# Side-chain swaps in a minibinder against a HEAT repeat protein

A surface that mixes carboxylates with nonpolar side chains makes competing demands on a binder, which has to cover the nonpolar groups without leaving the nearby charges deprived of both water and a partner. The site examined here, on a HEAT repeat domain-containing protein from Eubacteriales, posed this problem: glutamate and aspartate lay close to phenylalanine, methionine and leucine on a largely helical surface.

Target sequence: MLFSKKTPEEKMEKLVHRKAWGELSEYMFKDKEHKIALAQALGTSETEEAIDLLMELVESKDQDILEAACESLKKVGDDHNTTELLRILQTIPEENEPLRKKISETIQVLHKRG

Starting binder, 93 residues: MSRRERERRAKREMAEELHAFIRELIRAAKNPRVKREARILLRYLERNSRRFSMREFRRLFFKAMRVIEEDEPGLEGLERLLLKIFHRYFRRR

Folding the sequences together gives this model.
């Protein structure tokens, strides 16, 4: 039983492959662990729809979710995506250095790509 | 009824449901920051929803969910309600 059942992560990866953006968007309403898995699954798709959802996950401003979303953006994003990350960075208090550092680091990586 | 008219009707109905939802969030939340953020969302909806695309409505659902997540506990019923409204308009997209 256990080994025949799909994990949430496996289900999300299948949904990304199928480009089922509506179903994927429902994970935005679930707990932190689901959102981290969603961020990771979106990193397998170089589509505008996946990047849009990754940006929404960055806006959660939770350190773990934001880190997962930023790592996926490093995989599938490019220099065109840095403007939105700069906007999000401006909404984060200056004292929240870990969040700001992760976004800044991601911007640097994407900017060098293109 | 045409596809364009069905979409306009869906947007109107969705705006009405979100409006009622956000008003209930403002009433039910105990955290002043959550109330303030929910009021900002309500005004944004009132001023702009007639021009919203479906993508802009989707983004508003995500913003509303983030506002709820700041006022734990006691709002789990509202979280479920927001998802039910979202399902009605976005499940098949």

The starting binder engaged the site mainly through helices 3 and 4. Its Phe62, Met65, Leu82, Leu83 and Phe86 gathered around target Phe29, while arginines on helix 3 paired with target Asp52 and Glu56. Each design was made from the best one so far, the incumbent, and compared with it. All structures and outcomes were computed, and remain plausible predictions that have not been verified by measurement.

## Leu82→Val

As a variant of the starting binder, Leu82→Val was predicted to be a far weaker binder. Leu82, on helix 4, had rested against target Phe29, whereas the valine design could not be placed reliably on the target. Valine's shorter reach and lower helix propensity may both have contributed. The swap was discarded.

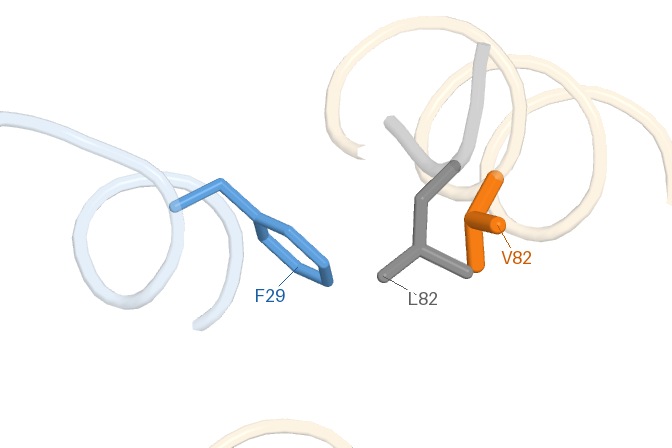
Leu82→Val laid onto the incumbent's pose beside target Phe29, with the old side chain gray, the new one orange and the target blue. The close-ups each come from a single predicted structure, whose polar contacts are dashed; only those that persist from model to model count as bonds in the text.

## Glu69→Tyr and Phe86→Tyr

Under Glu69→Tyr and Phe86→Tyr, predicted affinity fell sharply. Glu69, on helix 3, had formed a salt bridge with target Lys35, and Phe86, on helix 4, had covered target Ser25, Glu26 and Phe29. No dependable binding geometry emerged. Either the missing charge or a poorly accommodated hydroxyl could have been responsible, and neither swap was kept.

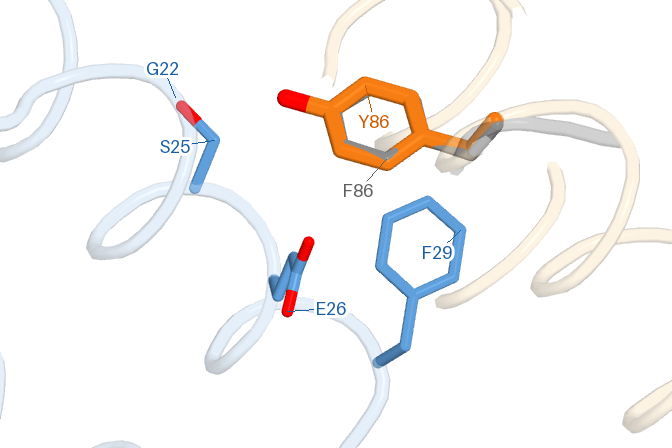
Phe86→Tyr overlaid on the incumbent's pose, with target Gly22, Ser25, Glu26 and Phe29.

## Phe90→Thr

The model suggested that Phe90→Thr hindered recognition of the target. Phe90, late in helix 4, had only grazed target Gly22, and threonine similarly brushed Gly22 and Glu26. Elsewhere, binder Arg55 and Arg58 gained contacts with target Glu48 and Trp21, respectively, but binder Arg59 lost its salt bridge to Glu56, and Leu82 and Phe86 ceased to pack against target Phe29. The ring may therefore have helped to seat the helices, and it was retained.

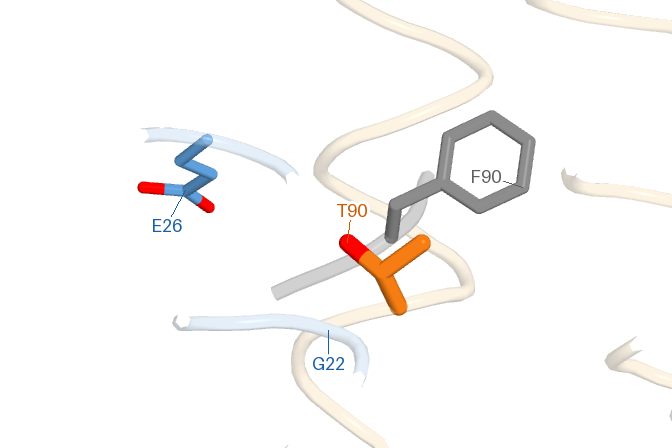
Phe90→Thr near target Gly22 and Glu26.

## Arg59→Gln and Leu82→Val

The design combining Arg59→Gln and Leu82→Val was a weaker predicted binder than the incumbent. Arg59, on helix 3, had lain against target Glu56 and paired with its charge, while neutral glutamine made only glancing contact. Val82 still reached target Phe29. The contacts did not explain why this pair fared less badly than Leu82→Val alone. Both swaps were dropped.

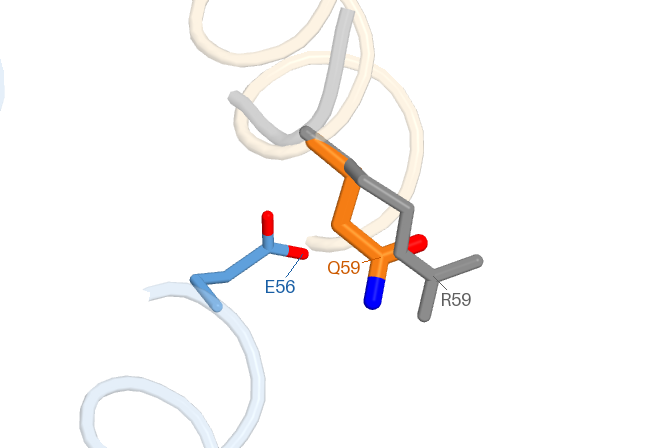
Arg59→Gln beside target Glu56.

## Leu82→Thr

With Leu82→Thr, computed affinity went down steeply. Leucine had offered a nonpolar surface to target Phe29, and its replacement left the binder's placement uncertain. Threonine shares valine's short, β-branched shape and adds a hydroxyl, so it probably suited neither the helix nor the aromatic neighbour. Leucine stayed.

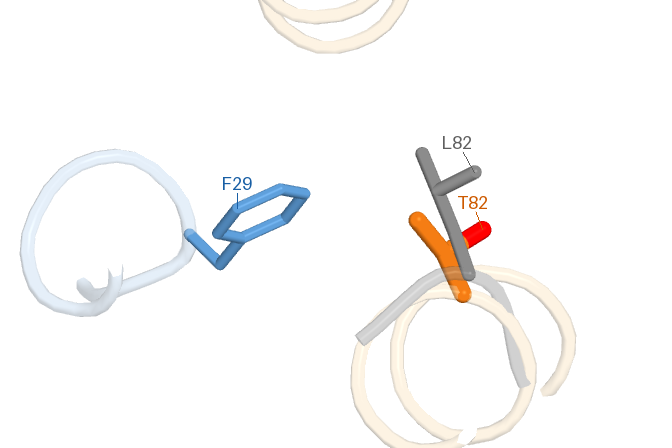
Leu82→Thr superimposed on the incumbent's pose next to target Phe29.

## Phe62→Lys and Leu83→Trp

The model indicated that Phe62→Lys with Leu83→Trp severely hindered recognition. Phe62, on helix 3, had nestled among target Ser25, Met28, Phe29, Leu53 and Glu56, while Leu83, on helix 4, had met Glu26 and Phe29. The design gave no trustworthy complex and was set aside. Burial of a charge and crowding by the indole were both plausible causes, which this pairing could not separate.

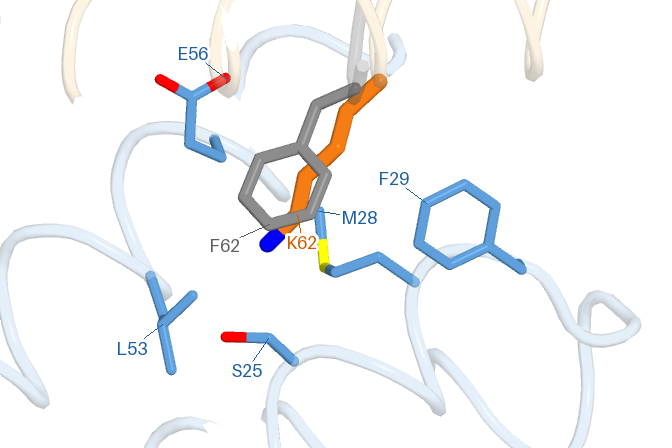
Phe62→Lys laid onto the incumbent's pose among target Ser25, Met28, Phe29, Leu53 and Glu56.

## Phe62→Gln

As a single swap, Phe62→Gln was expected to give a much weaker binder. Without the ring that had spanned target Met28, Phe29 and Leu53, the model again found no convincing arrangement. Because even an uncharged polar replacement was costly, this patch appeared to need a large hydrophobic partner. Phe62 was kept.

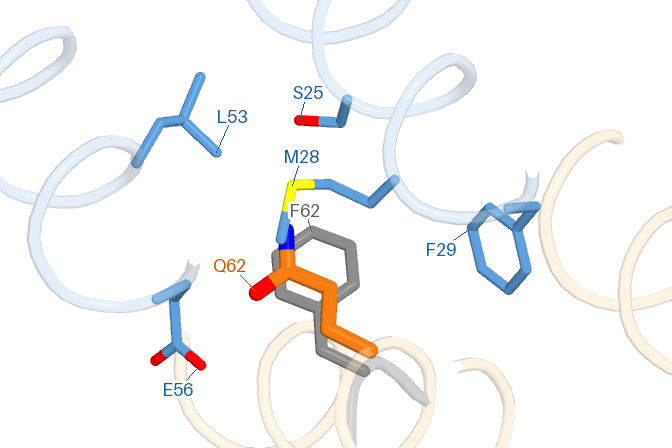
Phe62→Gln overlaid on the incumbent's pose, with target Ser25, Met28, Phe29, Leu53 and Glu56.

## Met65→Asn

Under Met65→Asn, predicted affinity went up. Methionine, on helix 3, had packed against target Phe29. Asparagine preserved that contact and added a hydrogen bond to the backbone of target Met28, while binder Arg66 gained a salt bridge to target Glu59. The short amide probably satisfied a backbone group that methionine could not, showing how a polar residue can suit the margin of a nonpolar patch. This design became the incumbent.

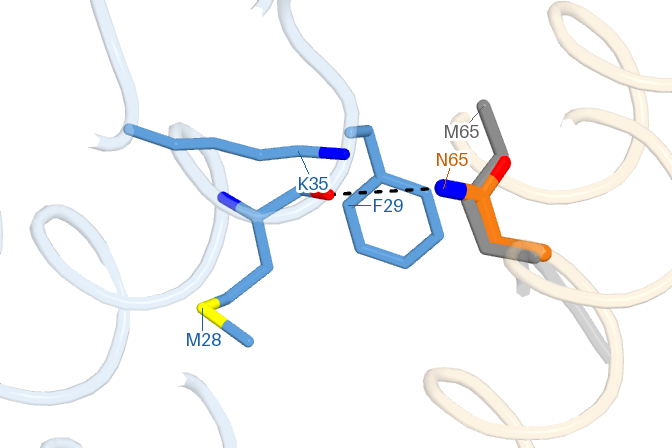
Met65→Asn with target Met28, Phe29 and Lys35.

## Leu82→Met

Modelling suggested that Leu82→Met impaired recognition relative to the new incumbent. Methionine contacted target Phe29 as leucine had, and binder Arg55 picked up target Glu48, but binder Leu83 lost its packing against target Glu26. Taken with the valine and threonine results, this implied that leucine's shape mattered as well as its hydrophobicity. The swap was not adopted.

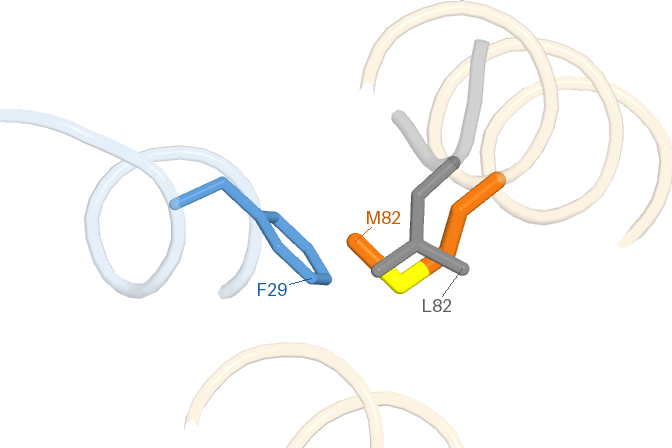
Leu82→Met beside target Phe29.

## Glu70→Phe

As a variant of the incumbent, Glu70→Phe was computed to bind more weakly. Neither side chain at this helix 3 position made a persistent contact with the target, although binder Leu83 again lost its contact with target Glu26. An exposed aromatic ring may have been unfavourable, but the contacts offered no direct explanation. Glu70 remained.

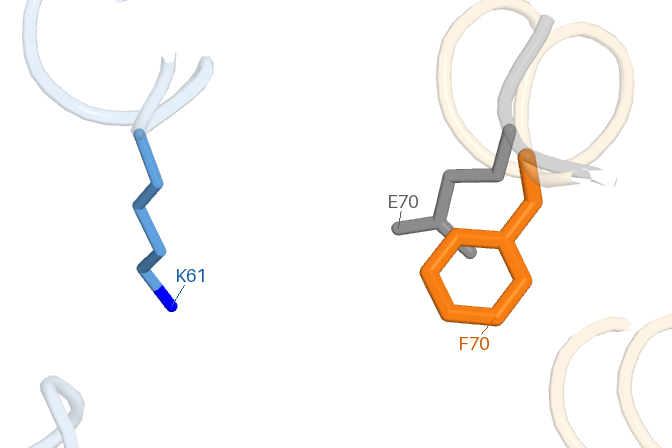
Glu70→Phe with target Lys61.

## Glu70→Arg

Under Glu70→Arg, modelled affinity held roughly steady. Glutamate had lacked a consistent partner, and arginine brought its positive charge near that of target Lys61. Any repulsion was apparently minor, perhaps because flexible charged side chains can remain solvated. The incumbent was unchanged.

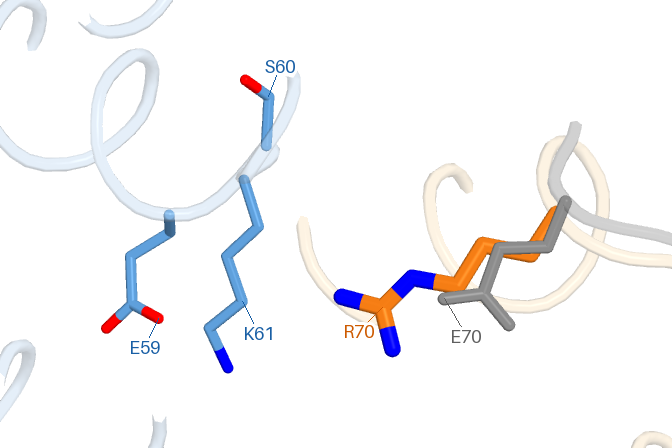
Glu70→Arg near target Glu59, Ser60 and Lys61.

## Arg58→Trp

The model suggested that Arg58→Trp greatly hindered recognition. In the incumbent, Arg58 reached from helix 3 to form a salt bridge with target Asp52, whereas the tryptophan design had no well-defined bound position. Exchanging a flexible cation for a rigid, neutral ring removed the charge complementarity and may also have crowded the interface. The swap was rejected.

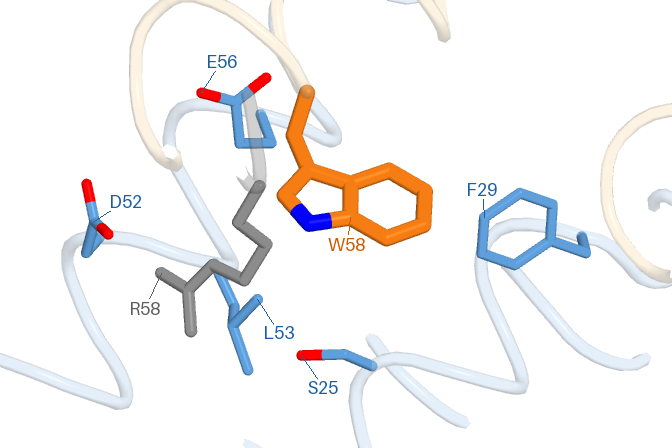
Arg58→Trp superimposed on the incumbent's pose, with target Ser25, Phe29, Asp52, Leu53 and Glu56.

## His87→Lys

The His87→Lys design was predicted to be a stronger binder. His87, on helix 4, had hydrogen-bonded to target Glu26 in the starting complex but scarcely reached it in the incumbent. Lysine packed against that glutamate, probably helped by its length and positive charge, although no salt bridge appeared between them. Binder Arg66 lost its salt bridge to target Glu59, yet the design became the incumbent, carrying both Asn65 and Lys87.

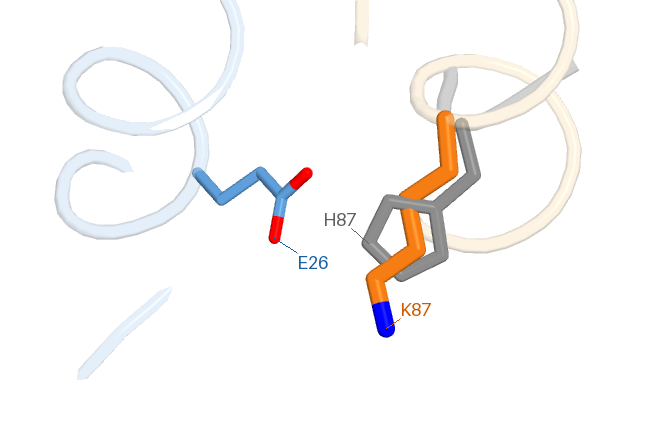
His87→Lys beside target Glu26.

## Arg93→Gln

With Arg93→Gln, expected affinity stayed about level. The binder's terminal arginine had skimmed target Trp21 and Gly22, and glutamine touched these and Lys19 just as lightly. Such a loosely engaged loop residue seemed to contribute little through its charge. The swap was not carried forward.

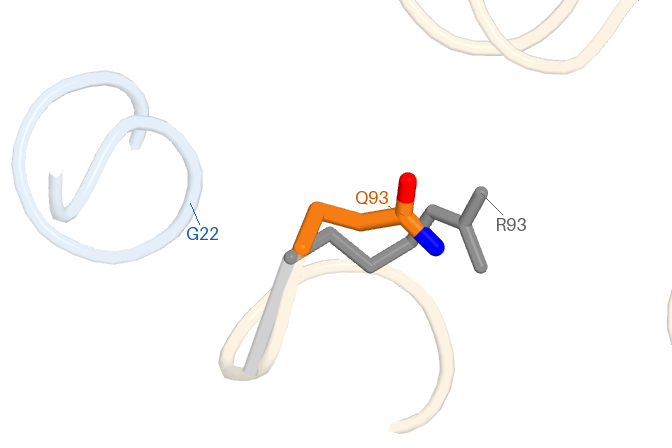
Arg93→Gln near target Gly22.

## Leu83→Ala and Arg91→His

According to the model, Leu83→Ala with Arg91→His enhanced recognition. Alanine kept leucine's contact with target Phe29 but gave up Glu26. In the binder's terminal loop, His91 replaced arginine's salt bridge to target Glu26 with a hydrogen bond and packed against both Glu23 and Glu26. The salt bridge from binder Arg58 to target Asp52 also reappeared. The smaller residues may have allowed a closer fit around Glu26, but neither was tested alone, so neither could be credited separately. Both entered the incumbent.

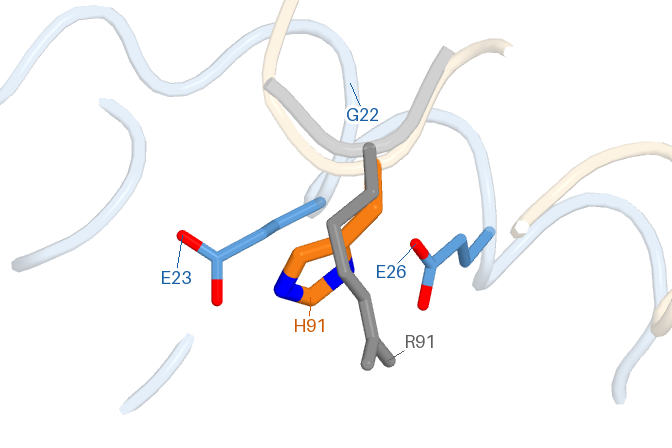
Arg91→His with target Gly22, Glu23 and Glu26.

## Phe86→His and Phe90→Ile

As a variant of that incumbent, Phe86→His with Phe90→Ile was a far weaker predicted binder. His86 preserved the contacts with target Ser25, Glu26 and Phe29 and added a hydrogen bond to Ser25, while Ile90, like its predecessor, hardly met the target. Binder His91 gained a backbone hydrogen bond with target Glu23, and binder Arg58 lost its pairing with Asp52. The new bonds apparently could not offset that loss, a more polar ring beside Phe29, or the change at position 90. Both phenylalanines stayed.

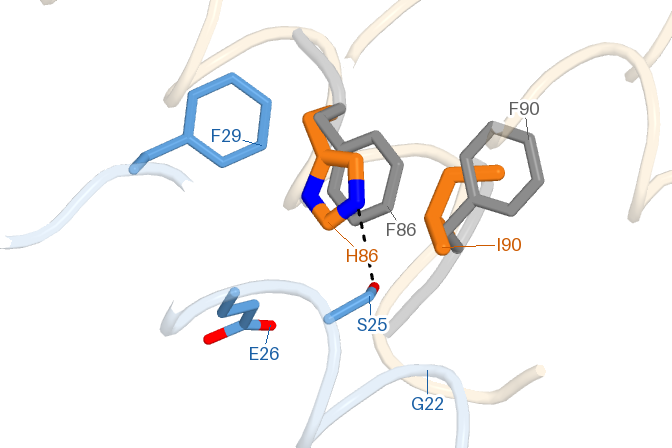
Phe86→His and Phe90→Ile with target Gly22, Ser25, Glu26 and Phe29.

## Phe62→Tyr and Arg66→Tyr

Under Phe62→Tyr and Arg66→Tyr, predicted affinity dropped sharply. Tyr62 retained target Met28, Phe29 and Glu56 but lost Ser25 and Leu53. Arg66, on helix 3, had formed a salt bridge with target Glu56 and leaned on Glu59, whereas Tyr66 hydrogen-bonded to the Glu56 backbone and contacted Ser60. Binder His91 again gained a backbone bond to target Glu23. Poorer seating of the ring, loss of the charge pair, or both could have accounted for the decline, and the design was discarded.

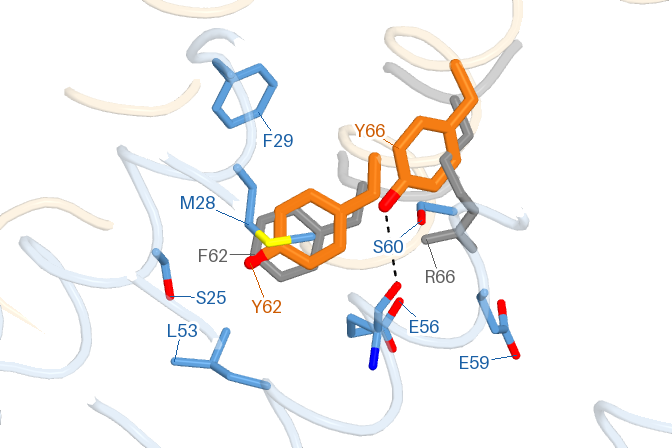
Phe62→Tyr and Arg66→Tyr among target Ser25, Met28, Phe29, Leu53, Glu56, Glu59 and Ser60.

## The final design: Met65→Asn, Leu83→Ala, His87→Lys and Arg91→His

The best design overall carried these four swaps. It was predicted to bind far better than the starting binder, and its interface was modelled with confidence.

Final sequence: MSRRERERRAKREMAEELHAFIRELIRAAKNPRVKREARILLRYLERNSRRFSMREFRRLFFKANRVIEEDEPGLEGLERLLAKIFKRYFHRR

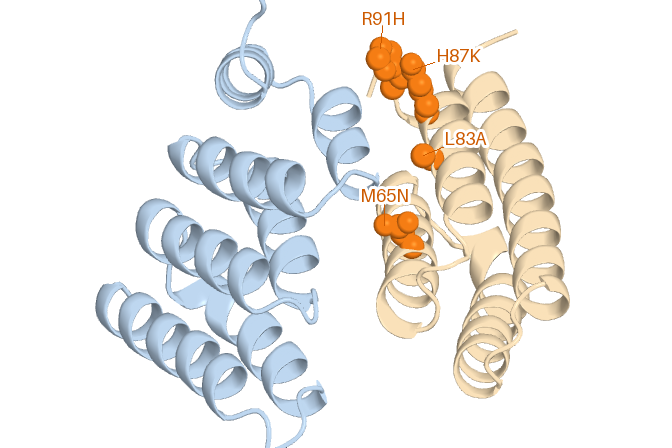
The whole final complex, with the target pale blue, the binder pale orange and the side chains that differ from the start shown as orange spheres.

## What the target wanted from a binder

The predictions favoured a closely fitted hydrophobic centre around target Phe29, supplied by phenylalanines at binder positions 62 and 86 and leucine at 82. Every design that altered one of these fared worse, although position 86 was never changed alone. Phe90 was also worth keeping despite its marginal contact. Beside this centre, a small amide at position 65, able to bond to the target backbone, was preferred to methionine.

Around the centre, the favoured binder complemented the target's charges: Arg55 and Arg58 met target Asp52, Arg59 and Arg66 met target Glu56, and Glu69 met target Lys35. Near target Glu26, the predictions preferred lysine at 87 and the combination of alanine at 83 with histidine at 91. Positions 70 and 93 tolerated the polar alternatives tried.

The predictions argued against polar or β-branched replacements in the centre, and against aromatic rings in place of the charged residues around it, most directly at positions 58 and 70. An added hydrogen bond accompanied improvement only in designs that left Phe62, Leu82 and Phe86 in place.